# Minibinder against a Lactobacillaceae death-on-curing toxin

The target is a type II toxin-antitoxin system toxin of the death-on-curing family, from Lactobacillaceae; the chain used here may be one domain of it. The best-known member of the family, Doc from phage P1, shuts down protein synthesis by modifying the elongation factor EF-Tu.

Target sequence: MNYLSAEEIVAVNKRVLERLGQKATDLQYPQGLSVVVEQPQMVVFGTELYPTIWLKAAYIMQKITKKHIFEDGNKRTAYISTLLFLHRNGYQLKLATNEAEALILQITLSDDTEDEMKKIATVLERNSLAIVD

The site is mostly helical. One helix offers E8, A11, V12, R15, E18 and R19; another offers R76, Y79, I80, L83, L84, H87 and R88. Next to them lie Q92 and L93 on a strand, the loop K94, L95 and A96, and V132 and D133 near the C-terminus. It is a greasy groove with charged residues, many of them basic, around it.

The binder is an 89-residue minibinder made of four helices.

Starting binder sequence: SPEEEYEEAVRELKRYFRRLAEERGFSRLEVSIVMAAATNFVAAAADSDEDAEEAARRFLKEYLGIEDPEVIREAARLLRKVRRFRRRL

This is the structural model for those sequences.
């Protein structure tokens, strides 16, 4: 499993802001970024805390969106970070633009809970294909 | 095989996006972001009814910062090729 680093997520956010014509900003919640990097790979008593790639990806997407890690661009940063994580681990997310926007809206309007994370993971799994290269 | 022809068309379009990024001096991480997004884009666009130029224009602007009509037309041509092989599967 190839995880994202904090530096990589920050770089995604900087790029998102540049495409919006905005200057890069400091982290609003630096400890939240550390948690997003660490939790997907956490093992407790020999058991993975998030045992599937889909739960790991859903964690990243939900927590960047809901915890306001950056001053701006959290939704797009979460989405692109999720794409990068899946791609690095051999998966492509097959969502049209309107479907991606609907997923982001679902996350924005939902509670920050593990039940909602499982719903996100289901959407990611159903719409992902293995990369054949 | 038909599957291999489709996959080669997908790789051709993805290589075009990589070349555009590299020519414009994108860092290795930025190229990785573009390629992750390109992989998603091509997979979704292969089965979409959206106009190929509209789809290509949006991707190129958002991920590569490119609005050049000639680049948009070439990306659209490659996407139509992907779609032609996709339909044969």
């Amino acid at each position: 499993m190839n995880y994202l680093s904090a530096e990589e997520i920050v770089a995604v956010n900087k790029r998102v802001l540049e495409r919006l014509g905005q200057k890069a900003t400091d982290l609003q919640y630096p400890q939240g970024l550390s948690v997003v990097v660490e939790q997907p790979q956490m093992v407790v008593f020999g058991t993975e805390l998030y045992p599937t790639i889909w739960l790991k990806a859903a964690y990243i997407m939900q927590k960047i969106t809901k915890k306001h890690i950056f001053e701006d661009g959290n939704k797009r940063t979460a989405y692109i970070s999720t794409l990068l994580f899946l791609h690095r681990n051999g998966y492509q997310l097959k969502l049209a633009t309107n479907e991606a926007e609907a997923l982001i809206l679902q996350i924005t309007l939902s509670d920050d809970t593990e039940d909602e994370m499982k719903k996100i993971a289901t959407v990611l799994e159903r719409n992902s294909l293995a990369i054949v290269d | 095989s038909p599957e291999e022809e489709y996959e080669e068309a997908v790789r051709e379009l993805k290589r075009y996006f990589r070349r555009l990024a590299e020519e414009r001096g994108f860092s290795r991480l930025e190229v990785s972001i573009v390629m992750a997004a390109a992989t998603n884009f091509v997979a979704a666009a292969a089965d979409s009814d959206e106009d190929a130029e509209e789809a290509a224009r949006r991707f190129l602007k958002e991920y590569l910062g490119i609005e050049d009509p000639e680049v948009i037309r070439e990306a659209a041509r490659l996407l139509r090729k992907v779609r032609r092989f996709r339909r044969r599967l």

Helix 2 of the binder does most of the work. L29 sits on the target's E8, I33 on V12 and R15, A36 on L84 and H87, and A43 on K94. T39 hydrogen-bonds to H87, N40 to Y79 and to the backbone of L93, and D47 forms a salt bridge with K94. Helix 1 adds E7 against V132, and helix 3 adds backbone hydrogen bonds from E62 and Y63 to R19 and R15. Two like-charged pairs sit close together: binder E30 with target E18, and binder R86 with target K94.

The structures are modelled and the verdicts rest on predicted interface scores, not measured affinities. Whether any of these designs really binds is unknown. Each mutant below is compared with the template, meaning the best design so far.

## 1. A to V at position 44

A44 is on helix 2 of the binder, facing the target's loop. Its small side chain only just reaches K94, L95 and A96.

A to V at position 44 vs. the template: predicted to be far stronger. The mutant becomes the new template.

V44 now sits firmly against K94, L95 and A96, and nearby A36 gains contact with the target's L83. R58 loses its hydrogen bond to T97. The likely reason is that the valine fills space the alanine leaves open beside the loop.

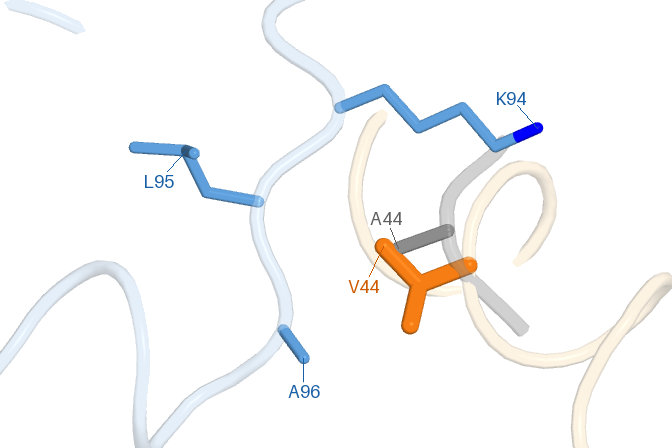
A to V at position 44, with the old side chain in gray, the new one in orange and the target's K94, L95 and A96 in blue. Here and below, any dashes link polar atoms that lie close in one sampled model; the discussion ignores those that don't recur across predictions.

## 2. L to F at position 29

A change is made to the binder at the start of helix 2: L to F at position 29. L29 rests on the target's E8.

The predicted outcome for binding is no clear change, and the template stays.

F29 spreads further, touching E8, A11, V12 and L84. The wider contact brings no predicted gain, and the contacts alone do not say why.

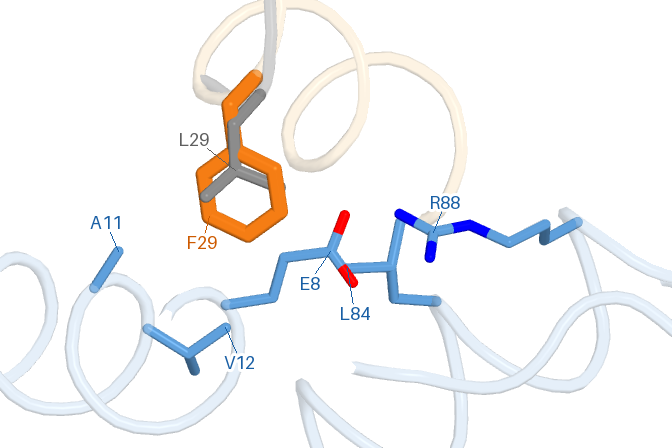
L to F at position 29, shown with the target's E8, A11, V12, L84 and R88.

## 3. I to E at position 33

I33 lies in the middle of helix 2, against the target's V12 and R15. The substitution puts a negative charge there.

With E at position 33, the binder is expected to bind less tightly. The template is kept.

E33 still touches V12 and forms a salt bridge with R15. That pairing does not appear to make up for the loss, perhaps because a charged side chain is a poor neighbor for V12.

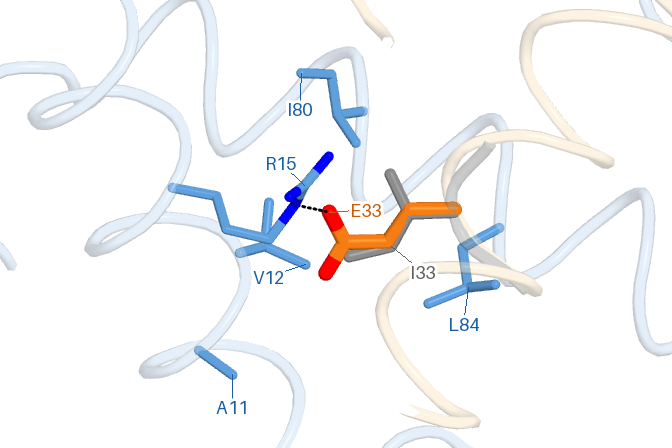
I to E at position 33, shown with the target's A11, V12, R15, I80 and L84.

## 4. V to W at position 44

This substitution returns to the loop-facing position on helix 2, where V44 packs against the target's K94, L95 and A96. Tryptophan is much larger.

V to W at position 44 vs. the template: predicted to be far weaker. The template keeps its valine.

W44 holds on to L95 and A96 but loses K94, and the side-chain hydrogen bond of N40 moves from the backbone of L95 to that of L93. Tryptophan is probably too bulky for the space beside this loop.

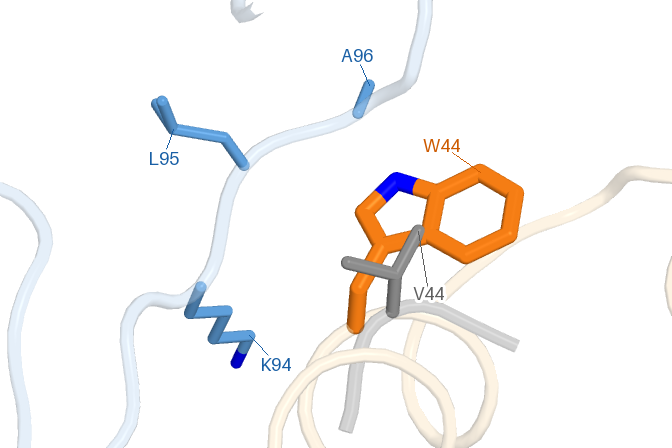
V to W at position 44, shown with the target's K94, L95 and A96.

## 5. A to K at position 36

A change is made to the binder on the inner face of helix 2: A to K at position 36. A36 is a small residue set against the target's L83, L84 and H87.

The predicted outcome for binding is a steep decline, and the mutant is dropped.

The model does not settle on a reliable placement for this mutant, so no new contacts can be read from it. A plausible reason is that the long lysine does not fit where an alanine lies close to the target.

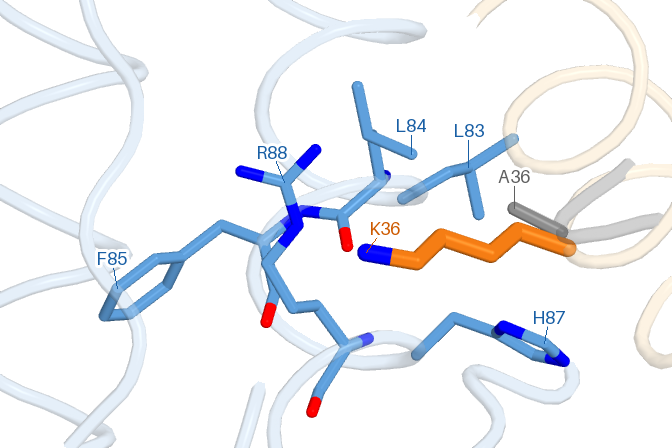
A to K at position 36, with the mutant laid onto the earlier design's pose beside the target's L83, L84, F85, H87 and R88.

## 6. N to W at position 40 and V to Y at position 44

Two helix 2 residues change together. N40 hydrogen-bonds to the target's Y79 and to the backbone of L95, and also touches L83 and L93. V44 packs on K94, L95 and A96.

With W at position 40 and Y at position 44, the binder is expected to bind far less tightly. Neither substitution is carried forward.

The mutant has no dependable modelled pose. Two large aromatic side chains replace two smaller ones, so crowding is a fair guess, as is the loss of N40's hydrogen bonds. The pair cannot show which substitution does more harm.

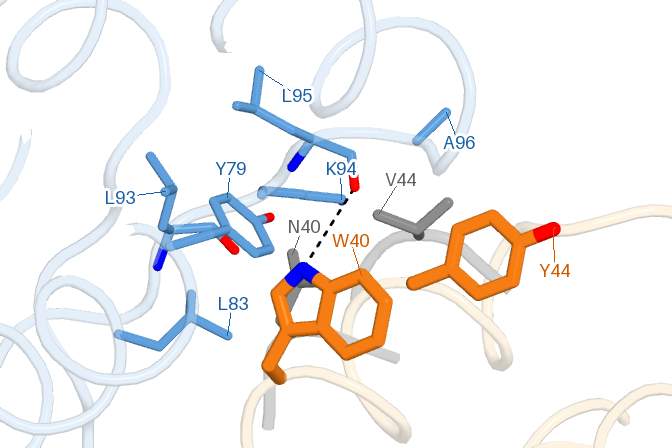
N to W at position 40 and V to Y at position 44, shown with the target's Y79, L83, L93, K94, L95 and A96.

## 7. E to L at position 62

E62 is on helix 3 of the binder. In the template, its side chain forms a salt bridge with the target's R76.

E to L at position 62 vs. the template: predicted to be weaker. The template keeps its glutamate.

L62 makes a backbone hydrogen bond to R19, but its side chain cannot pair with R76. Losing that salt bridge is the likely cost.

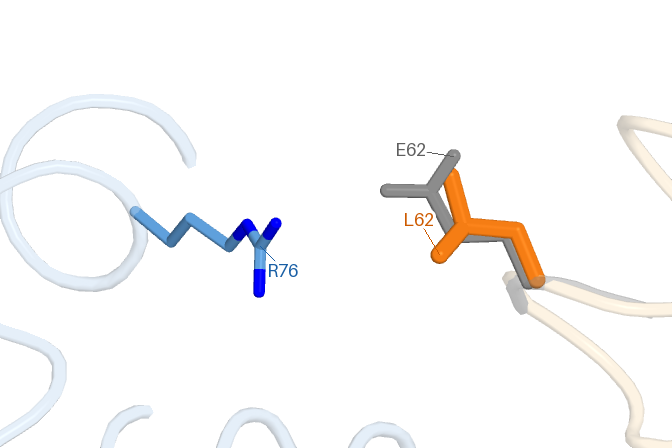
E to L at position 62, shown with the target's R76.

## 8. A to F at position 36

A change is made to the binder: A to F at position 36, where the template's alanine touches the target's L83, L84 and H87. Unlike lysine, phenylalanine is uncharged and greasy.

The predicted outcome for binding is again a steep decline, and the template is unchanged.

This mutant also lacks a trustworthy pose, so there are no new contacts to describe. Since a greasy residue fares as badly as a charged one, size looks like the more likely problem.

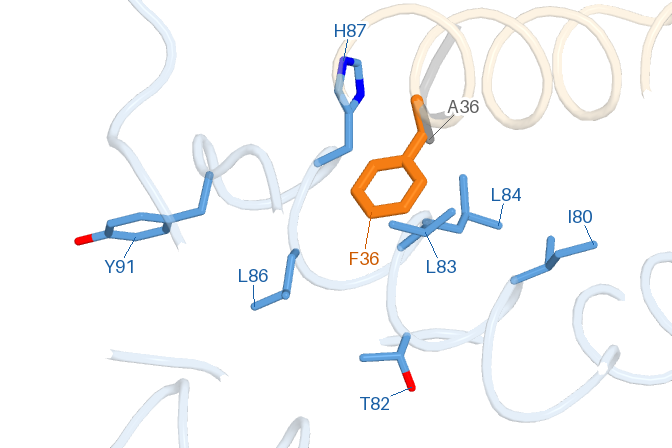
A to F at position 36, with the mutant laid onto the earlier design's pose beside the target's I80, T82, L83, L84, L86, H87 and Y91.

## 9. A to I at position 37

A37 is the next residue along helix 2. It makes only marginal contact with the target's L83.

With I at position 37, the binder is expected to bind more tightly. The mutant becomes the new template.

I37 reaches the target's I80, and I33 picks up A11, while N40 gives up its contact with L93. The gain probably comes from placing one greasy side chain against another. One step from A36, there is evidently room for a larger residue.

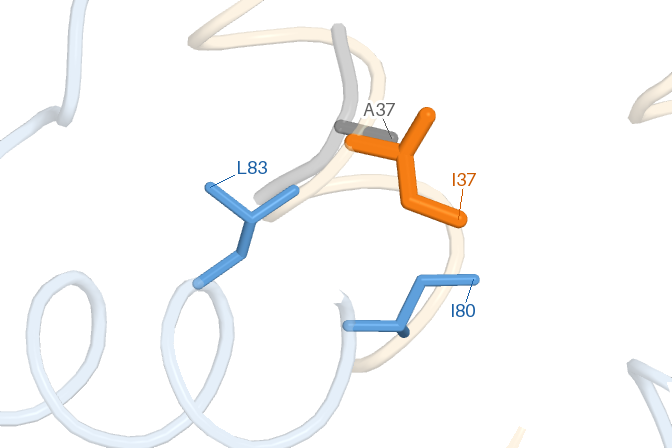
A to I at position 37, shown with the target's I80 and L83.

## 10. R to L at position 24 and S to E at position 32

Two substitutions arrive together. R24, on helix 1, has no steady contact with the target. S32, on helix 2, only brushes the target's L84.

R to L at position 24 with S to E at position 32 vs. the template: predicted to be stronger. Both are carried forward.

L24 still has no steady target contact. E32 packs on L84 and forms a salt bridge with R88, although it also sits near the like-charged E8. Around it, I33 gains L84 but loses A11, L29 loses A11, and A36 loses L84. The new salt bridge is a reasonable explanation, but the two substitutions are never tested apart, so the credit stays shared.

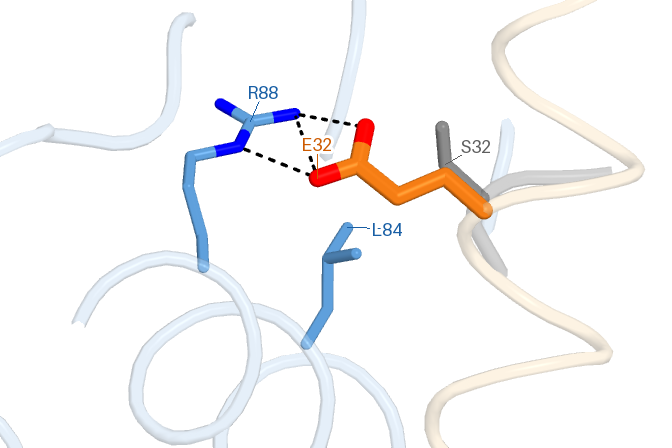
S to E at position 32, shown with the target's L84 and R88.

## 11. A to M at position 36

A change is made to the binder: A to M at position 36, where alanine now touches the target's L83 and H87. Methionine is greasy like phenylalanine, but slimmer and more flexible.

The predicted outcome for binding is a large decline, and the alanine stays in the template.

Here too the modelled pose is unreliable. Lysine, phenylalanine and methionine differ in charge and shape but are all much larger than alanine, which suggests that this spot has little room to spare.

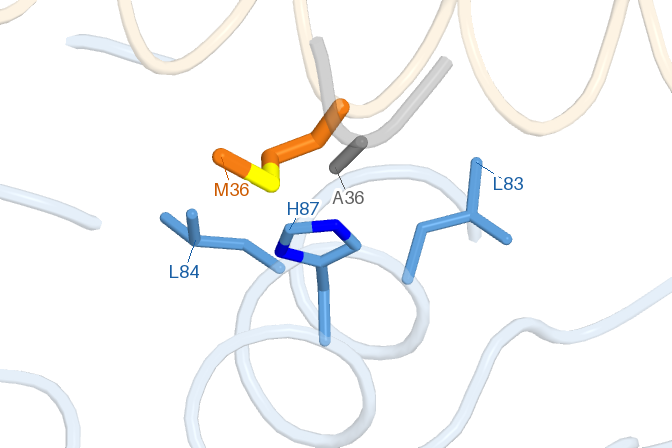
A to M at position 36, shown with the target's L83, L84 and H87.

## 12. T to S at position 39

T39, on helix 2, hydrogen-bonds to the target's H87 and packs on H87, Q92 and I131. Serine keeps the hydroxyl group but lacks the methyl.

With S at position 39, the binder is expected to bind more tightly. The mutant becomes the new template.

S39 keeps the hydrogen bond to H87 and the contact with Q92, but no longer packs on H87 or I131. Meanwhile, helix 1 gains contacts at the target's V132: V10 and R11 pack on it, and the side chain of K14 hydrogen-bonds to its backbone. The contacts at position 39 shrink, so they do not explain the gain; the new ones on helix 1 may contribute.

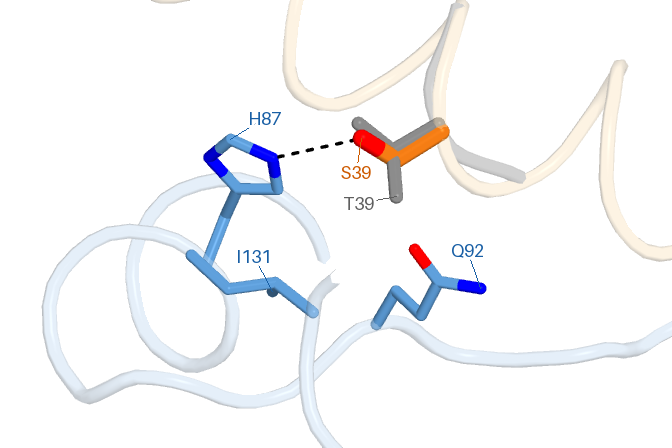
T to S at position 39, shown with the target's H87, Q92 and I131.

## 13. L to V at position 64

L64 is on helix 3 of the binder and makes only glancing contact with the target's R19.

L to V at position 64 vs. the template: predicted to be roughly equivalent. The template keeps L64.

V64 lightly touches both R15 and R19, and I33 gains contact with R15. K61 and E62 lose their backbone hydrogen bonds to R19. The position lies at the margin of the interface, which probably explains why a small trim matters little.

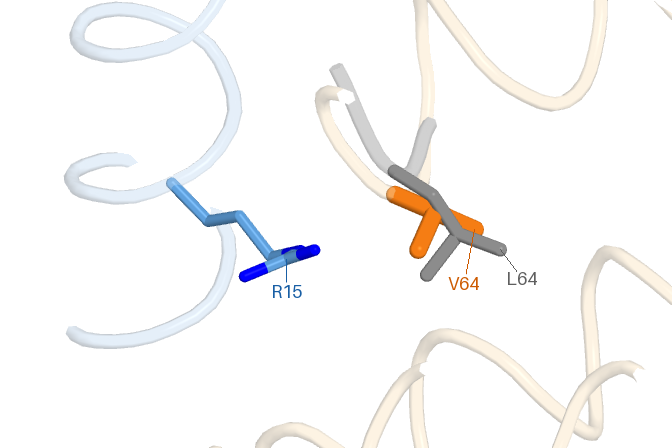
L to V at position 64, shown with the target's R15.

## 14. F to Y at position 26 and I to L at position 33

A change is made to the binder at two places: F to Y at position 26 and I to L at position 33. F26, in the loop before helix 2, packs on the target's R15. I33 packs on V12 and L84.

The predicted outcome for binding is no clear change, and the template stays as it is.

Y26 still packs on R15, and L33 still covers V12 and L84. E30 gains a salt bridge with R15, while N40 loses L83. Both substitutions are close in size and character to the originals, which fits the flat result.

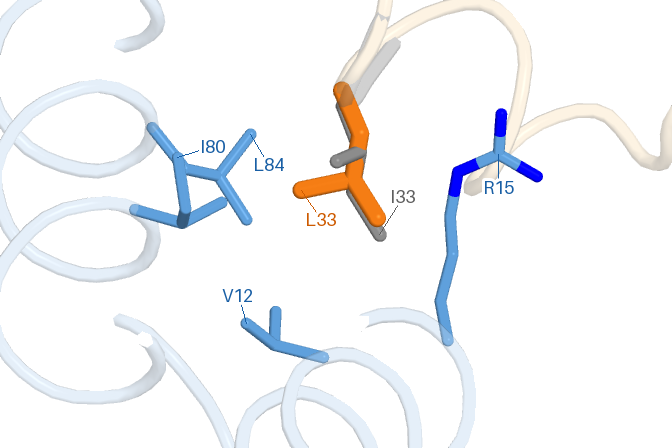
I to L at position 33, shown with the target's V12, R15, I80 and L84.

## 15. E to L at position 62

The helix 3 substitution from mutant 7 is tried again in the newer template. E62 now contacts the target through a backbone hydrogen bond to R19, with no modelled salt bridge to R76.

With L at position 62, the binder is expected to bind about as tightly. The template keeps E62.

L62 only grazes R19, and N40 loses its side-chain hydrogen bond to the backbone of L93. This time there is no salt bridge to lose, which may be why the decline seen before does not return.

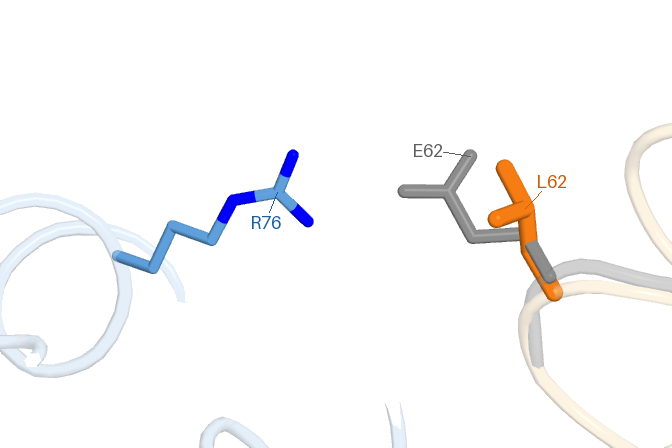
E to L at position 62 in the newer template, shown with the target's R76.

## 16. R to M at position 11

R11 is on helix 1 of the binder and packs on the target's V132 and D133.

R to M at position 11 vs. the template: predicted to be roughly equivalent. The template keeps its arginine.

M11 rests on the same two residues. No salt bridge is modelled between R11 and D133, so giving up the positive charge probably costs little.

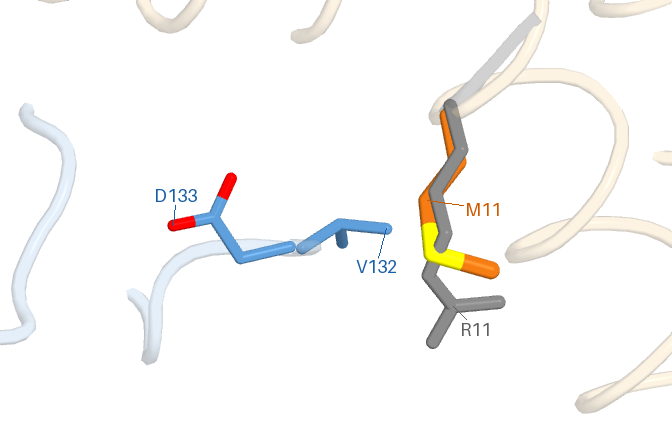
R to M at position 11, shown with the target's V132 and D133.

## 17. E to M at position 7

A change is made to the binder near the start of helix 1: E to M at position 7. E7 packs on the target's V132.

The predicted outcome for binding is no clear change, and E7 remains in the template.

M7 packs on V132 as well. A greasy side chain might be expected to suit a valine better, but with the contact unchanged, no advantage shows.

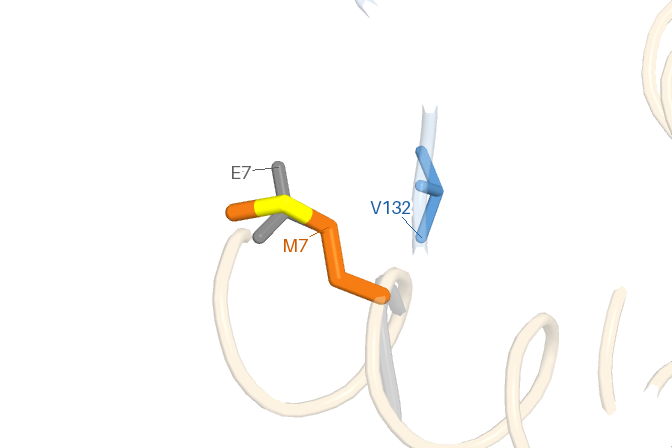
E to M at position 7, shown with the target's V132.

## 18. E to A at position 30 and I to Q at position 33

Two helix 2 residues change together. E30 sits near the target's like-charged E18, and I33 packs on V12 and L84.

With A at position 30 and Q at position 33, the binder is expected to bind about as tightly. The template is kept.

A30 barely meets R15, and Q33 keeps V12 but loses L84. S39 gains a backbone hydrogen bond to Q92, while N40 loses both L83 and its hydrogen bond to the backbone of L93. Removing the E30–E18 repulsion might offset a weaker position 33, but the pair cannot settle that.

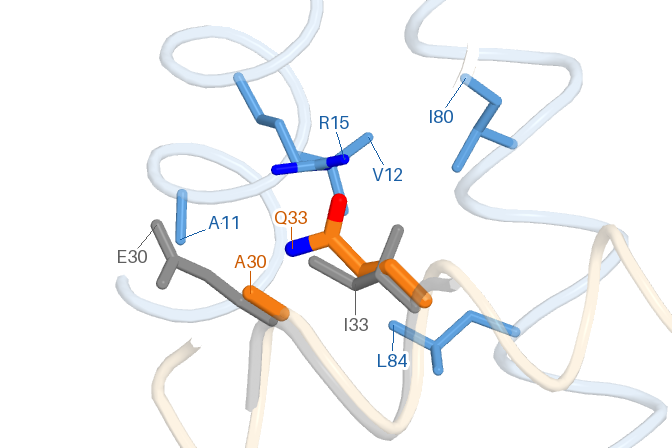
I to Q at position 33 and E to A at position 30, shown with the target's A11, V12, R15, I80 and L84.

## 19. L to T at position 29

L29 packs on the target's E8 at the start of helix 2. Threonine is smaller and more polar.

L to T at position 29 vs. the template: predicted to be roughly equivalent. The substitution is not carried forward.

T29 makes only light contact with E8 and A11. I33 trades L84 for A11, and A36 regains L84. Both the larger phenylalanine and the smaller threonine leave the prediction flat, so position 29 probably contributes little.

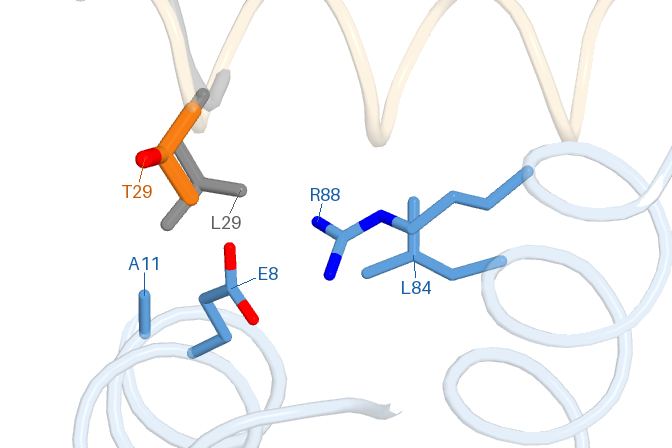
L to T at position 29, shown with the target's E8, A11, L84 and R88.

## The resulting design

The best design is the template set by mutant 12. It carries V44, I37, L24, E32 and S39, and is predicted to bind far more strongly than the starting binder, with a confidently modelled interface.

Final binder sequence: SPEEEYEEAVRELKRYFRRLAEELGFSRLEVEIVMAIASNFVAVAADSDEDAEEAARRFLKEYLGIEDPEVIREAARLLRKVRRFRRRL

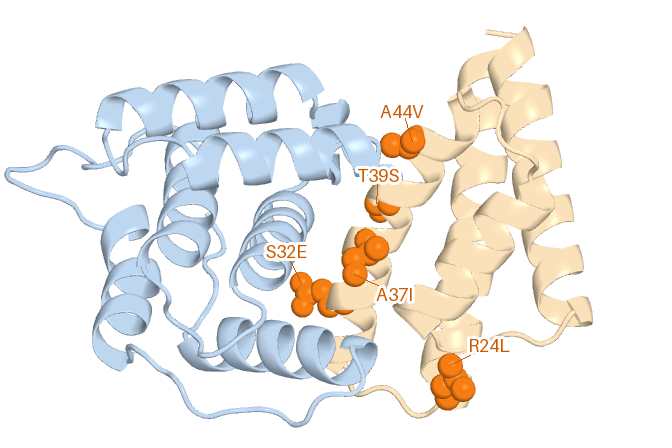
The whole final complex, with the target in pale blue, the binder in pale orange and the side chains that differ from the start as orange spheres.

## What this target wants from a binder

The predictions favor a helix lying in the greasy groove, with each side chain matched to the space it has. Position 36 calls for something as small as alanine against the target's L83, L84 and H87; lysine, phenylalanine and methionine all fare far worse. Next door, position 37 favors isoleucine, which reaches I80. Position 44 suits a mid-sized greasy residue against K94, L95 and A96: valine is far better than alanine, and tryptophan far worse than valine.

Position 33 faces V12 and, in the later template, L84. Glutamate is predicted to hurt there despite pairing with R15. Leucine and glutamine leave the prediction flat, but each was tried alongside another substitution, so their own effects are uncertain.

Polar contacts appear to help at the edges of the groove. A glutamate at position 32 can pair with the target's R88, though its benefit is not separated from that of L24. D47 pairs with K94 throughout, but is never tested. E62 matters when it pairs with R76 and seems dispensable when it does not. At position 39, serine is favored over threonine and keeps the hydrogen bond to H87. N40 hydrogen-bonds to the target in the template, and replacing it is predicted to be costly only in a pair with a change at 44, so its own share is unknown.

Positions 7, 11, 29 and 64 tolerate the substitutions tried, so they look like poor places to seek large gains. The main thing to avoid is bulk at position 36 or an oversized aromatic at position 44. The next is a negative charge at position 33.